Interviewer: The target is a 3D domain-containing protein: MHQGKLIRHKVSGRTATVVRGPYTYRFMEAQDYEMEAHGMGEYAGVYGSAVDIVWMDSGIKQRIKQHQYGFEVIS

The starting binder is this nanobody: QVQLVESGGGSVQAGGSLRLSCVASGDTLSLNILGWFRQAPGKEREGVAALNRILRRTYYADSVKGRFTVSLDNAKNTVYLQMNSLKPEDTALYYCAASTDLSSIKLRRSRVNYWGQGTQVTVSA

Folding the sequences together gives this model.
């Protein structure tokens, strides 16, 4: 995925446009936030490629992984 | 970082209604699952209702189905909990919760990244 692509979420059939990216982003989960709070933030999170999307049916903007499971490029 | 601020709690008689609001600020693009937990005195915090933004699905605890509705106003970054037909058993501290997990369907306590401070709901007989 990269800026300008049209994508579809396979399960829902919903479509979106990629409006930004790919870019490097630190993805964090609940345990990573706990590590950061206890001064172990250098070990927290996983760097990966992200994109920002806008859902066609709502106009809502959201960040996902560049290769987020369950999406396909349709443009 | 995301900050969650709840409001709308209060006291109401059994059978009444309340609407809770939770305003999210900061890096709200990262959020996928938003919802509500509650904790009554002497009990563990339990999931009440959640909304998955990717799936566009809502999920409810069995004890609140048909009475509570979770919704999202994207323009205001606000998640709501409409509570109808309230019972004394619904008395608890209600917490807004948010997860960045893109793979989960439901909002599990262990996957919550951000918690609000809580708003008290008291339902008298």
């Amino acid at each position: 995925m990269h800026q300008g692509k049209l994508i579809r979420h396979k399960v829902s059939g919903r479509t979106a446009t990629v409006v930004r990216g790919p870019y490097t982003y630190r993805f964090m989960e609940a345990q990573d936030y706990e590590m950061e709070a206890h001064g172990m933030g250098e070990y927290a999170g996983v760097y990966g490629s992200a994109v920002d999307i806008v859902w066609m049916d709502s106009g809502i903007k959201q960040r996902i992984k560049q290769h987020q499971y369950g999406f396909e490029v349709i443009s | 970082q995301v900050q969650l601020v709840e409001s709308g709690g209060g006291s109401v008689q059994a059978g009444g209604s309340l609407r809770l609001s939770c305003v999210a600020s900061g890096d709200t693009l990262s959020l996928n699952i938003l919802g509500w937990f509650r904790q009554a005195p002497g009990k563990e915090r339990e999931g009440v209702a959640a909304l998955n933004r990717i799936l566009r699905r809502t999920y409810y605890a069995d004890s609140v189905k048909g009475r509570f509705t979770v919704s999202l106003d994207n323009a205001k970054n606000t998640v709501y909990l409409q509570m109808n037909s309230l019972k004394p058993e619904d008395t608890a501290l209600y917490y807004c919760a948010a997860s960045t997990d893109l793979s989960s369907i439901k909002l599990r306590r262990s996957r919550v990244n951000y918690w609000g401070q809580g708003t008290q709901v008291t339902v008298s007989a």

How does it sit?

Designer: Every structure and outcome here is predicted, not measured. Numbering runs sequentially along each chain, with no antibody scheme. The binder's CDR1 loop lies against the target strand carrying Lys61, Gln62 and Arg63, and reaches Tyr25. CDR2 meets the target's His9, Arg14, Trp55 and Asp57. CDR3 spans the target's Ile64, Gln68, Met28, Glu29 and helical Tyr33. This design is our first baseline.

Interviewer: With p.Ser30Ala and p.Val112Ile, does it bind better or worse?

Designer: Worse, by prediction. Ser30 in CDR1 only grazes the target's Tyr25 and Arg63, and Val112 in CDR3 grazes its Ala30. The variant can't be placed reliably, and such light contacts don't explain the loss.

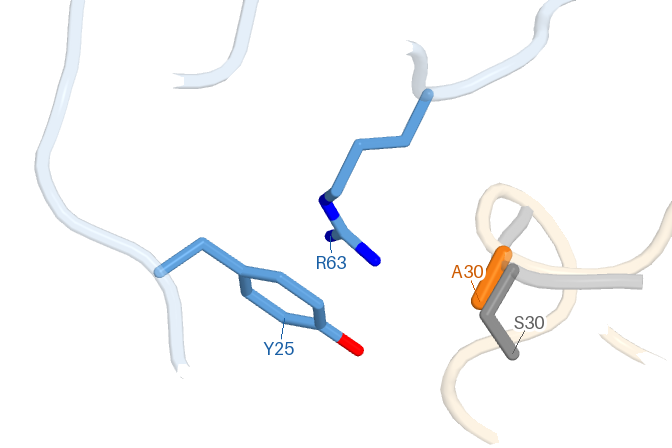
Position 30 with p.Ser30Ala near target Tyr25 and Arg63, with the old side chain gray, the new one orange and target residues blue. These views use one predicted model apiece and draw its polar contacts as dashes; the text goes by what most predictions agree on, which may be fewer bonds.

Interviewer: Weaker or stronger with p.Asn32Ser?

Designer: Predicted weaker. Asn32 in CDR1 hydrogen-bonds to the target's Gln62. Serine is shorter and may not reach, though no dependable structure emerges to confirm that.

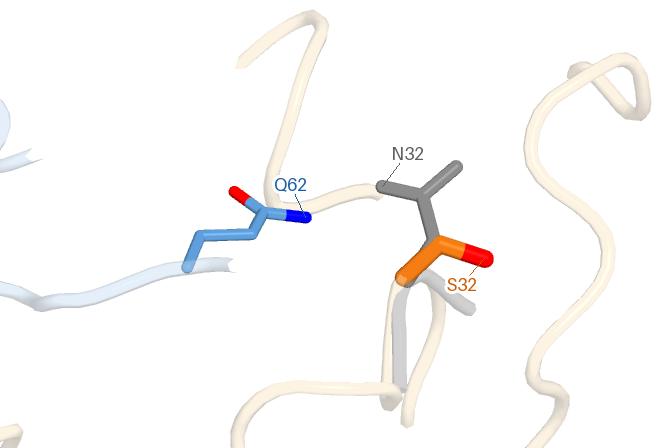
The p.Asn32Ser swap beside target Gln62.

Interviewer: What's the verdict on p.Asp27Glu with p.Arg53Pro?

Designer: Unfavourable, with weaker predicted binding and an uncertain placement. Asp27 in CDR1 hydrogen-bonds to the target's Tyr25 and forms a salt bridge with its Arg63. Glutamate keeps the charge but moves it outward. Arg53 in CDR2 makes a backbone hydrogen bond to target Arg14, which proline's rigid ring could disturb. Either swap might be responsible.

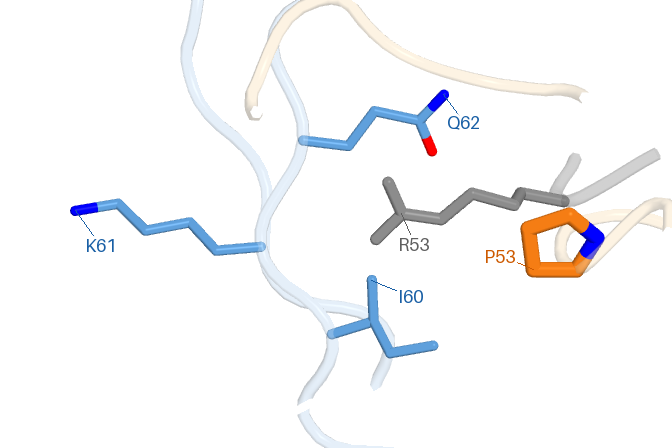
The p.Arg53Pro swap with target Ile60, Lys61 and Gln62.

Interviewer: Would p.Leu55Gln and p.Arg57His make the complex more or less stable?

Designer: About equally stable in the model, so the baseline stays. Both lie at CDR2's fringe. Leu55 brushes target His9, glutamine also brushes Val11 and Arg14, and neither residue at 57 holds a lasting contact. The binder's Ile54 gains contact with target Phe71, to no evident benefit.

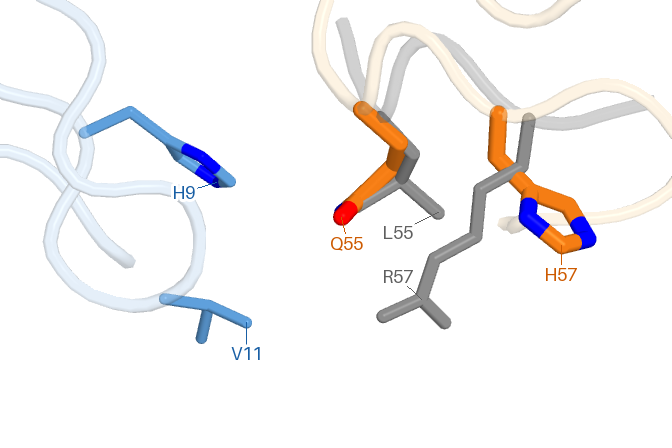
The p.Leu55Gln and p.Arg57His swaps with target His9 and Val11.

Interviewer: Does p.Ser30Phe favour or disfavour binding?

Designer: It's predicted to disfavour it. A rigid ring replaces a small serine beside the target's Tyr25 and Arg63. It may fit poorly there, but the variant's position is too uncertain to tell.

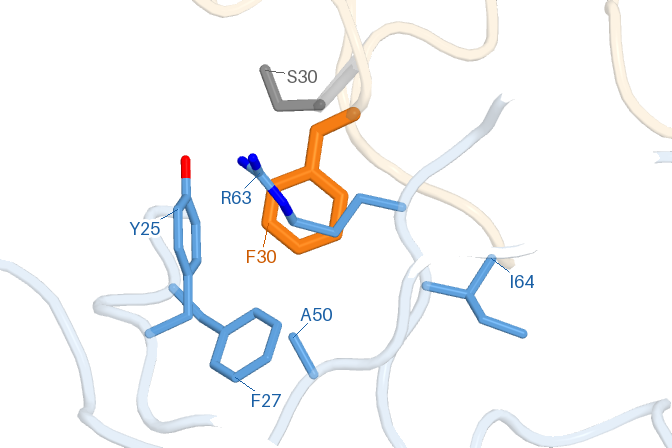
The p.Ser30Phe swap among target Tyr25, Phe27, Ala50, Arg63 and Ile64.

Interviewer: Tell me if p.Ser30Trp with p.Asn32Ser compromises binding.

Designer: Yes, severely, in the prediction, and no clear arrangement emerges. Asn32, the partner of target Gln62, is shortened again. This does worse than that swap alone, suggesting that tryptophan's bulk at 30 adds its own cost.

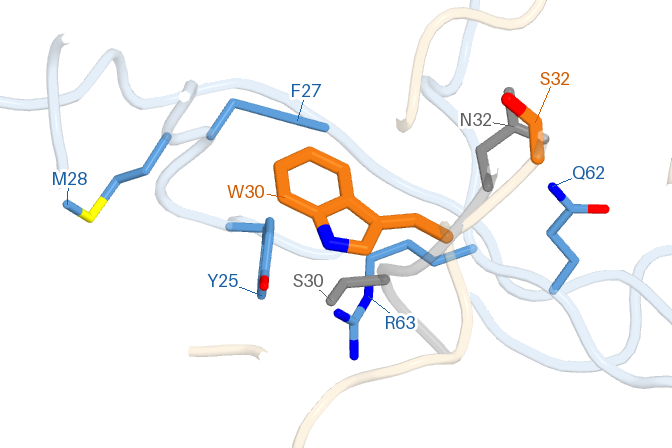
The p.Ser30Trp and p.Asn32Ser swaps with target Tyr25, Phe27, Met28, Gln62 and Arg63.

Interviewer: Better or worse with p.Leu29Lys and p.Ser30Lys?

Designer: Far worse, as computed. Leu29 in CDR1 rests against the target's Lys61 and Arg63, and hydrogen-bonds to the latter backbone to backbone. Adding lysines beside those positive residues plausibly causes repulsion, although the variant has no trustworthy placement.

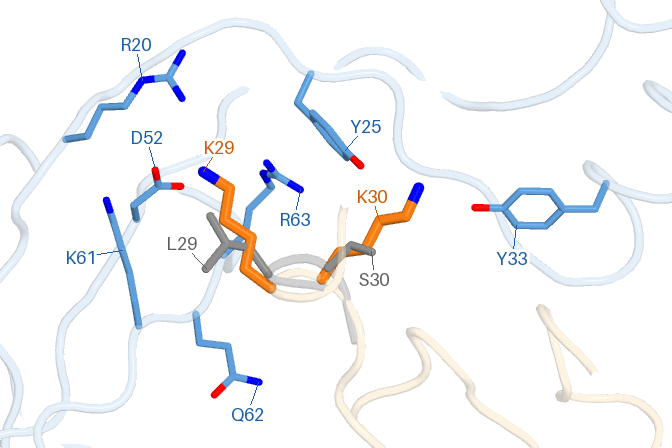
The p.Leu29Lys and p.Ser30Lys variant laid onto the baseline's pose, near target Tyr25, Asp52, Lys61, Gln62 and Arg63.

Interviewer: And p.Leu29Ala, weaker or stronger?

Designer: Weaker, the model says, without settling on a structure. Alanine could still make the backbone bond, so the loss probably reflects leucine's side chain, which covers the greasy stems of target Lys61 and Arg63.

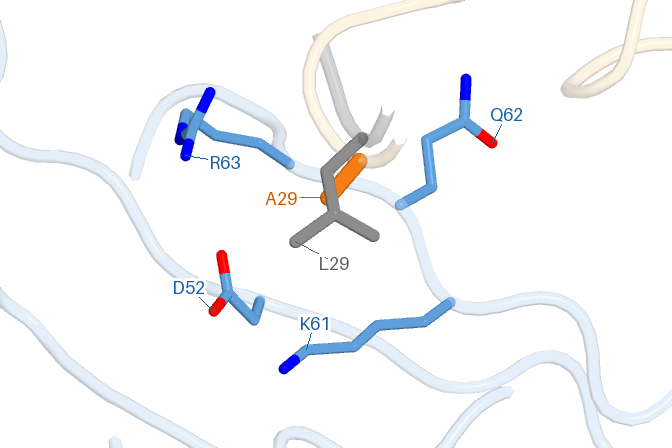
The p.Leu29Ala swap with target Asp52, Lys61, Gln62 and Arg63.

Interviewer: Your verdict on p.Ser104Pro with p.Ile105Val?

Designer: Unfavourable: predicted binding drops and the placement becomes doubtful. Neither original CDR3 residue steadily touches the target, so contacts don't explain it. A change in loop shape is one possibility.

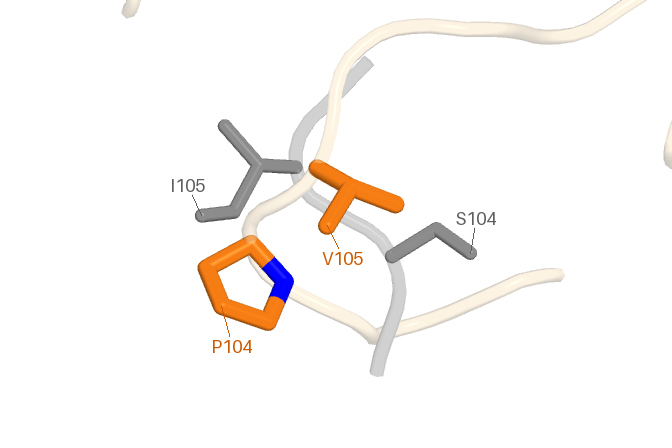
The p.Ser104Pro and p.Ile105Val variant laid onto the baseline's pose, with no target residue close enough to draw.

Interviewer: Is the complex more or less stable with p.Asp27Tyr and p.Tyr114Ile?

Designer: Much less stable in the prediction, with no reliable structure. Tyrosine at 27 lacks the charge to pair with target Arg63. Isoleucine at 114, in CDR3, lacks the ring and hydroxyl that engage target Tyr33. Their shares of the loss can't be separated.

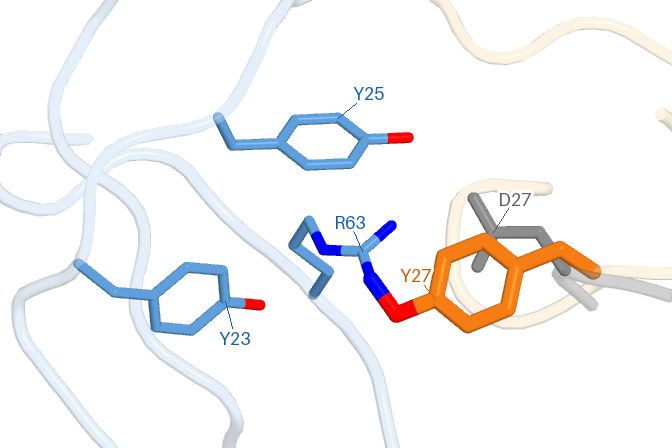
The p.Asp27Tyr swap with target Tyr23, Tyr25 and Arg63.

Interviewer: Does p.Asp27Tyr with p.Leu31Gln favour binding?

Designer: It's computed to disfavour it heavily, again with no clear placement. Leu31 in CDR1 only skims target Gln62. Losing Asp27's salt bridge is common to both rounds, making it the likelier cause, though it's never tested alone.

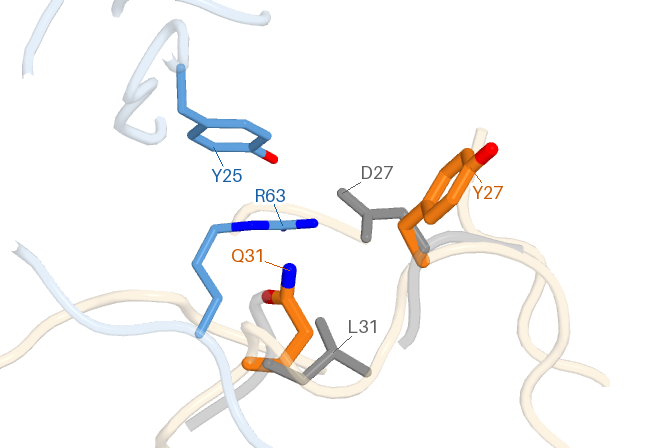
The p.Asp27Tyr and p.Leu31Gln variant laid onto the baseline's pose, with target Tyr25 and Arg63.

Interviewer: Do p.Arg53Leu and p.Arg56Asn compromise binding?

Designer: No, they greatly strengthen predicted binding, and both enter the baseline. Leu53 keeps the backbone bond to target Arg14 and adds contact with Gln62, which also gains a hydrogen bond from the backbone of the binder's Leu31. Arg56 has a salt bridge to target Asp57 but crowds its charge against Arg14. Asparagine gives up the bridge and stays against Arg14 without repulsion. Shedding positive charge probably suits this patch, though neither swap gets sole credit.

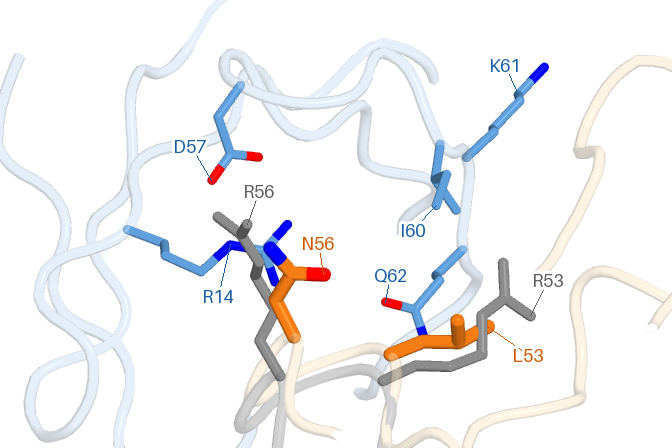
The p.Arg53Leu and p.Arg56Asn swaps with target Arg14, Asp57, Ile60, Lys61 and Gln62.

Interviewer: Is p.Asn113Val better or worse than that baseline?

Designer: Better, by prediction, and it's carried forward. Asn113 in CDR3 leans on the target's Tyr33, while valine nestles against Glu29 and Ala30 as well. That nonpolar fit seems to outweigh two costs: the binder's Asp101 nears the like-charged target Glu29, and its Gln1 loses a hydrogen bond to target Glu36.

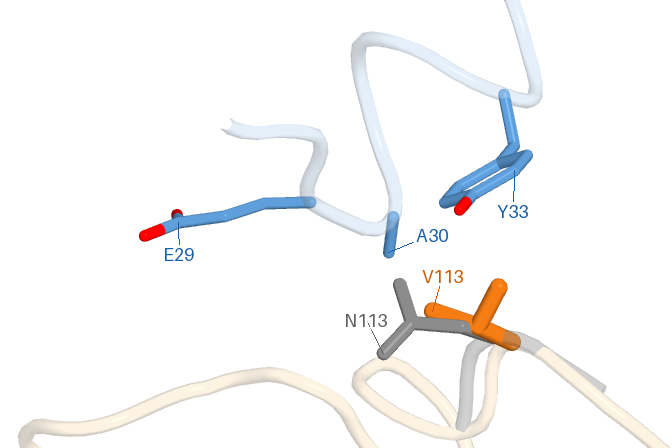
The p.Asn113Val swap with target Glu29, Ala30 and Tyr33.

Interviewer: Weaker or stronger with p.Asn56Arg and p.Val113Asn?

Designer: Predicted weaker, so both reversions are dropped. Arg56 regains its bridge to target Asp57 along with the repulsion from Arg14. Asn113 merely skims target Glu29 and Ala30. Undoing the valine could account for the drop by itself, so arginine's share is unclear.

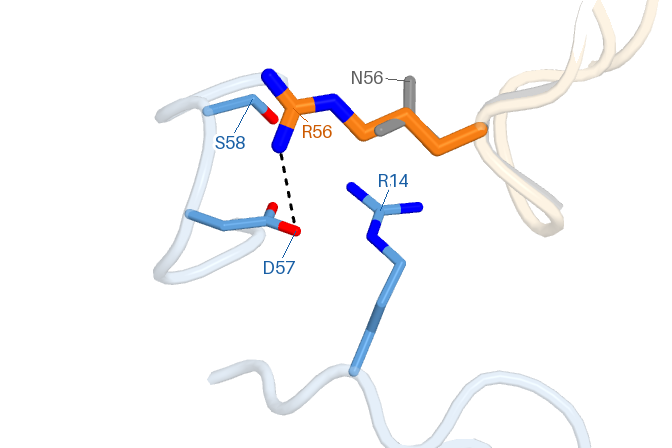
The p.Asn56Arg swap with target Arg14, Asp57 and Ser58.

Interviewer: What's the verdict on p.Asn32His with p.Leu102Ser?

Designer: Unfavourable in the model. His32 trades the hydrogen bond with target Gln62 for one to Arg63's backbone. Leu102 in CDR3 lies against the target's Ile64 and Gln68, whereas serine holds no lasting contact. The binder's Leu53 and Leu72 also slip off target Gln62 and Ile60, respectively. Lost packing is a plausible cause, but histidine may contribute.

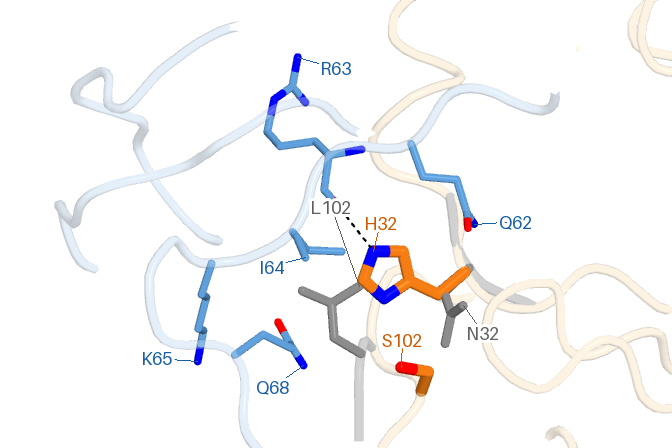
The p.Asn32His and p.Leu102Ser swaps with target Gln62, Arg63, Ile64, Lys65 and Gln68.

Interviewer: Would p.Leu53Glu and p.Leu102Arg leave the complex more or less stable?

Designer: Far less stable, as modelled, with no convincing placement. The baseline's Leu53 touches target Ile60 and Gln62, and its Leu102 touches Ile64 and Gln68. Both swaps put charge against partly nonpolar surfaces, where shedding water is likely to be costly.

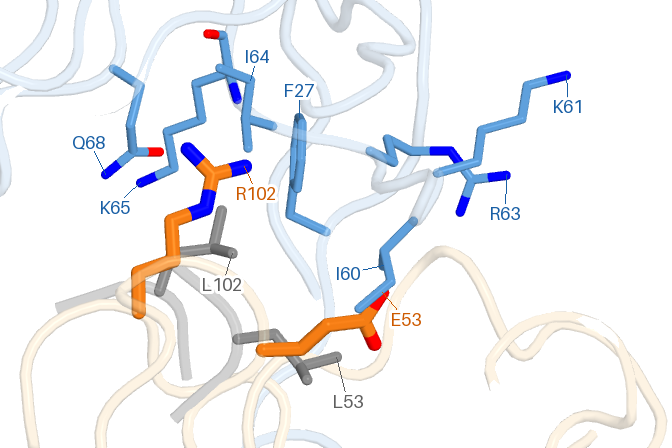
The p.Leu53Glu and p.Leu102Arg variant laid onto the baseline's pose, near target Ile60, Lys61, Arg63, Ile64, Lys65 and Gln68.

Interviewer: Do p.Ser110Gly and p.Tyr114His favour or disfavour binding?

Designer: Neither, by prediction, and the baseline stays. Position 110 in CDR3 grazes target Ala30 either way. His114 loses the hydrogen bond to target Tyr33 but still rests against it, suggesting that ring contact matters more than the hydroxyl.

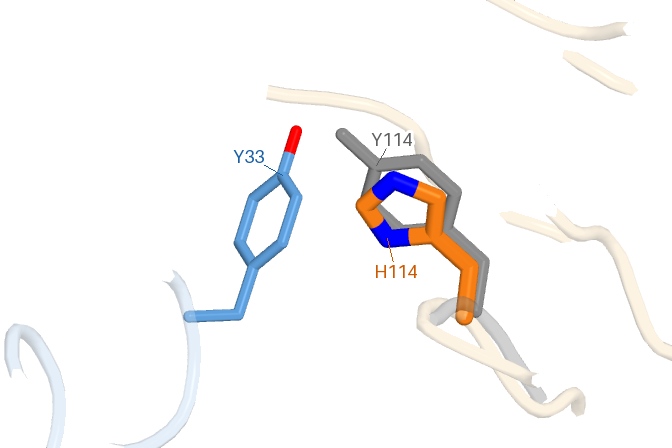
The p.Tyr114His swap beside target Tyr33.

Interviewer: Tell me if p.Ser30Met with p.Asn32Tyr compromises binding.

Designer: It doesn't. Predicted binding strengthens, and both join the baseline. Where serine hardly reaches, Met30 settles against the target's Tyr25, Phe27 and Arg63, perhaps because it bends where rings can't. Tyr32 replaces the hydrogen bond to target Gln62 with packing against Gln62 and Ile64, plus a bond to Arg63's backbone. The binder's Thr100 also engages target Tyr33, while its Leu31 and Leu53 lose their hold on Gln62. The gain belongs to the pair.

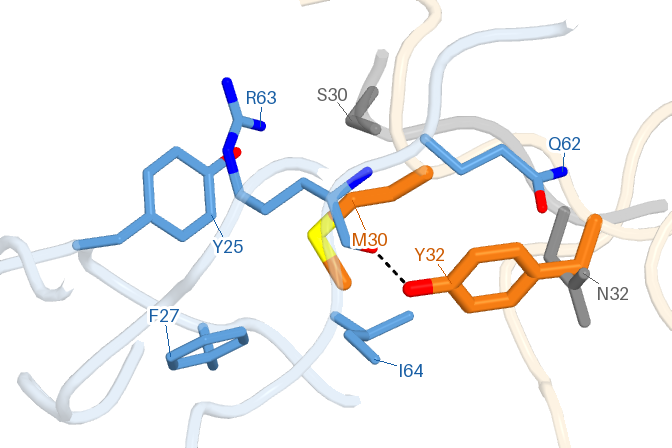
The p.Ser30Met and p.Asn32Tyr swaps with target Tyr25, Phe27, Gln62, Arg63 and Ile64.

Interviewer: Better or worse with p.Leu29Gln and p.Val113Phe?

Designer: Worse, in the prediction. Gln29 keeps the backbone bond to target Arg63 but loses the packing against it. Phe113 sits against target Glu29 instead of Tyr33, and the binder's Thr100 lets go of Tyr33 too. Added polarity at 29 or bulk at 113 could be responsible.

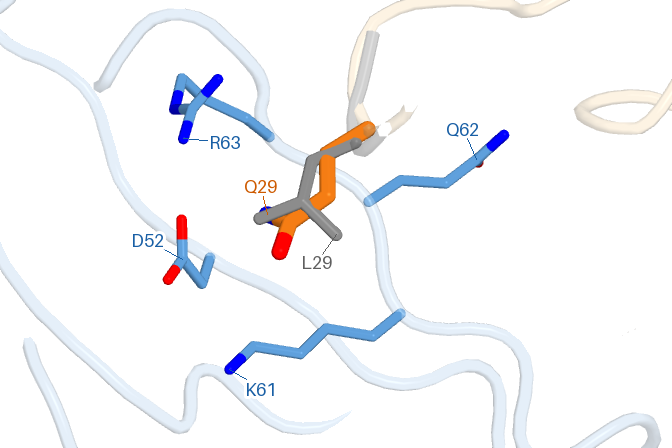
The p.Leu29Gln swap with target Asp52, Lys61, Gln62 and Arg63.

Interviewer: Which design comes out best overall?

Designer: The one carrying p.Ser30Met, p.Asn32Tyr, p.Arg53Leu, p.Arg56Asn and p.Asn113Val. It's predicted to bind far better than the start, with a confidently modelled interface: QVQLVESGGGSVQAGGSLRLSCVASGDTLMLYILGWFRQAPGKEREGVAALNLILNRTYYADSVKGRFTVSLDNAKNTVYLQMNSLKPEDTALYYCAASTDLSSIKLRRSRVVYWGQGTQVTVSA

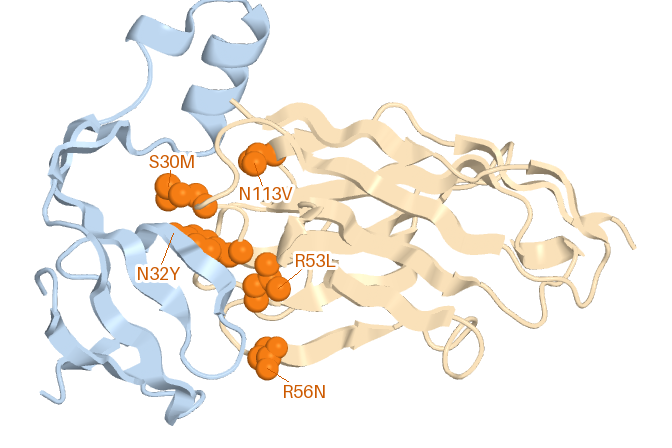
The whole final complex, with the target pale blue, the binder pale orange and side chains that differ from the start as orange spheres.

Interviewer: So what does this target want from a binder?

Designer: The predictions favour a CDR1 fitted closely around the target's Lys61 to Ile64 strand. That means Asp27 for the salt bridge to target Arg63, Leu29 for packing beside its backbone bond, and flexible Met30 together with aromatic Tyr32.

In CDR2 they favour uncharged Leu53 and Asn56 near target Arg14, with Ile54 against the target's His9 and Trp55. Framework Leu72 and Asn74 cover target Ile60, and Gln1 meets target Glu36. In CDR3 they favour Leu102, now against target Gln68 and Phe71, and a cluster around target Tyr33: Thr100, compact nonpolar Val113 and a ring at 114. Binder positions 55, 57 and 110 look tolerant of the swaps tried.

Single swaps argue against alanine at 29, phenylalanine at 30 and serine at 32. With less certainty, because the evidence comes from pairs, the predictions also disfavour losing the acid at 27, tryptophan at 30, lysines beside the target's Lys61 and Arg63, prolines at 53 or 104, and charges in place of the leucines at 53 and 102.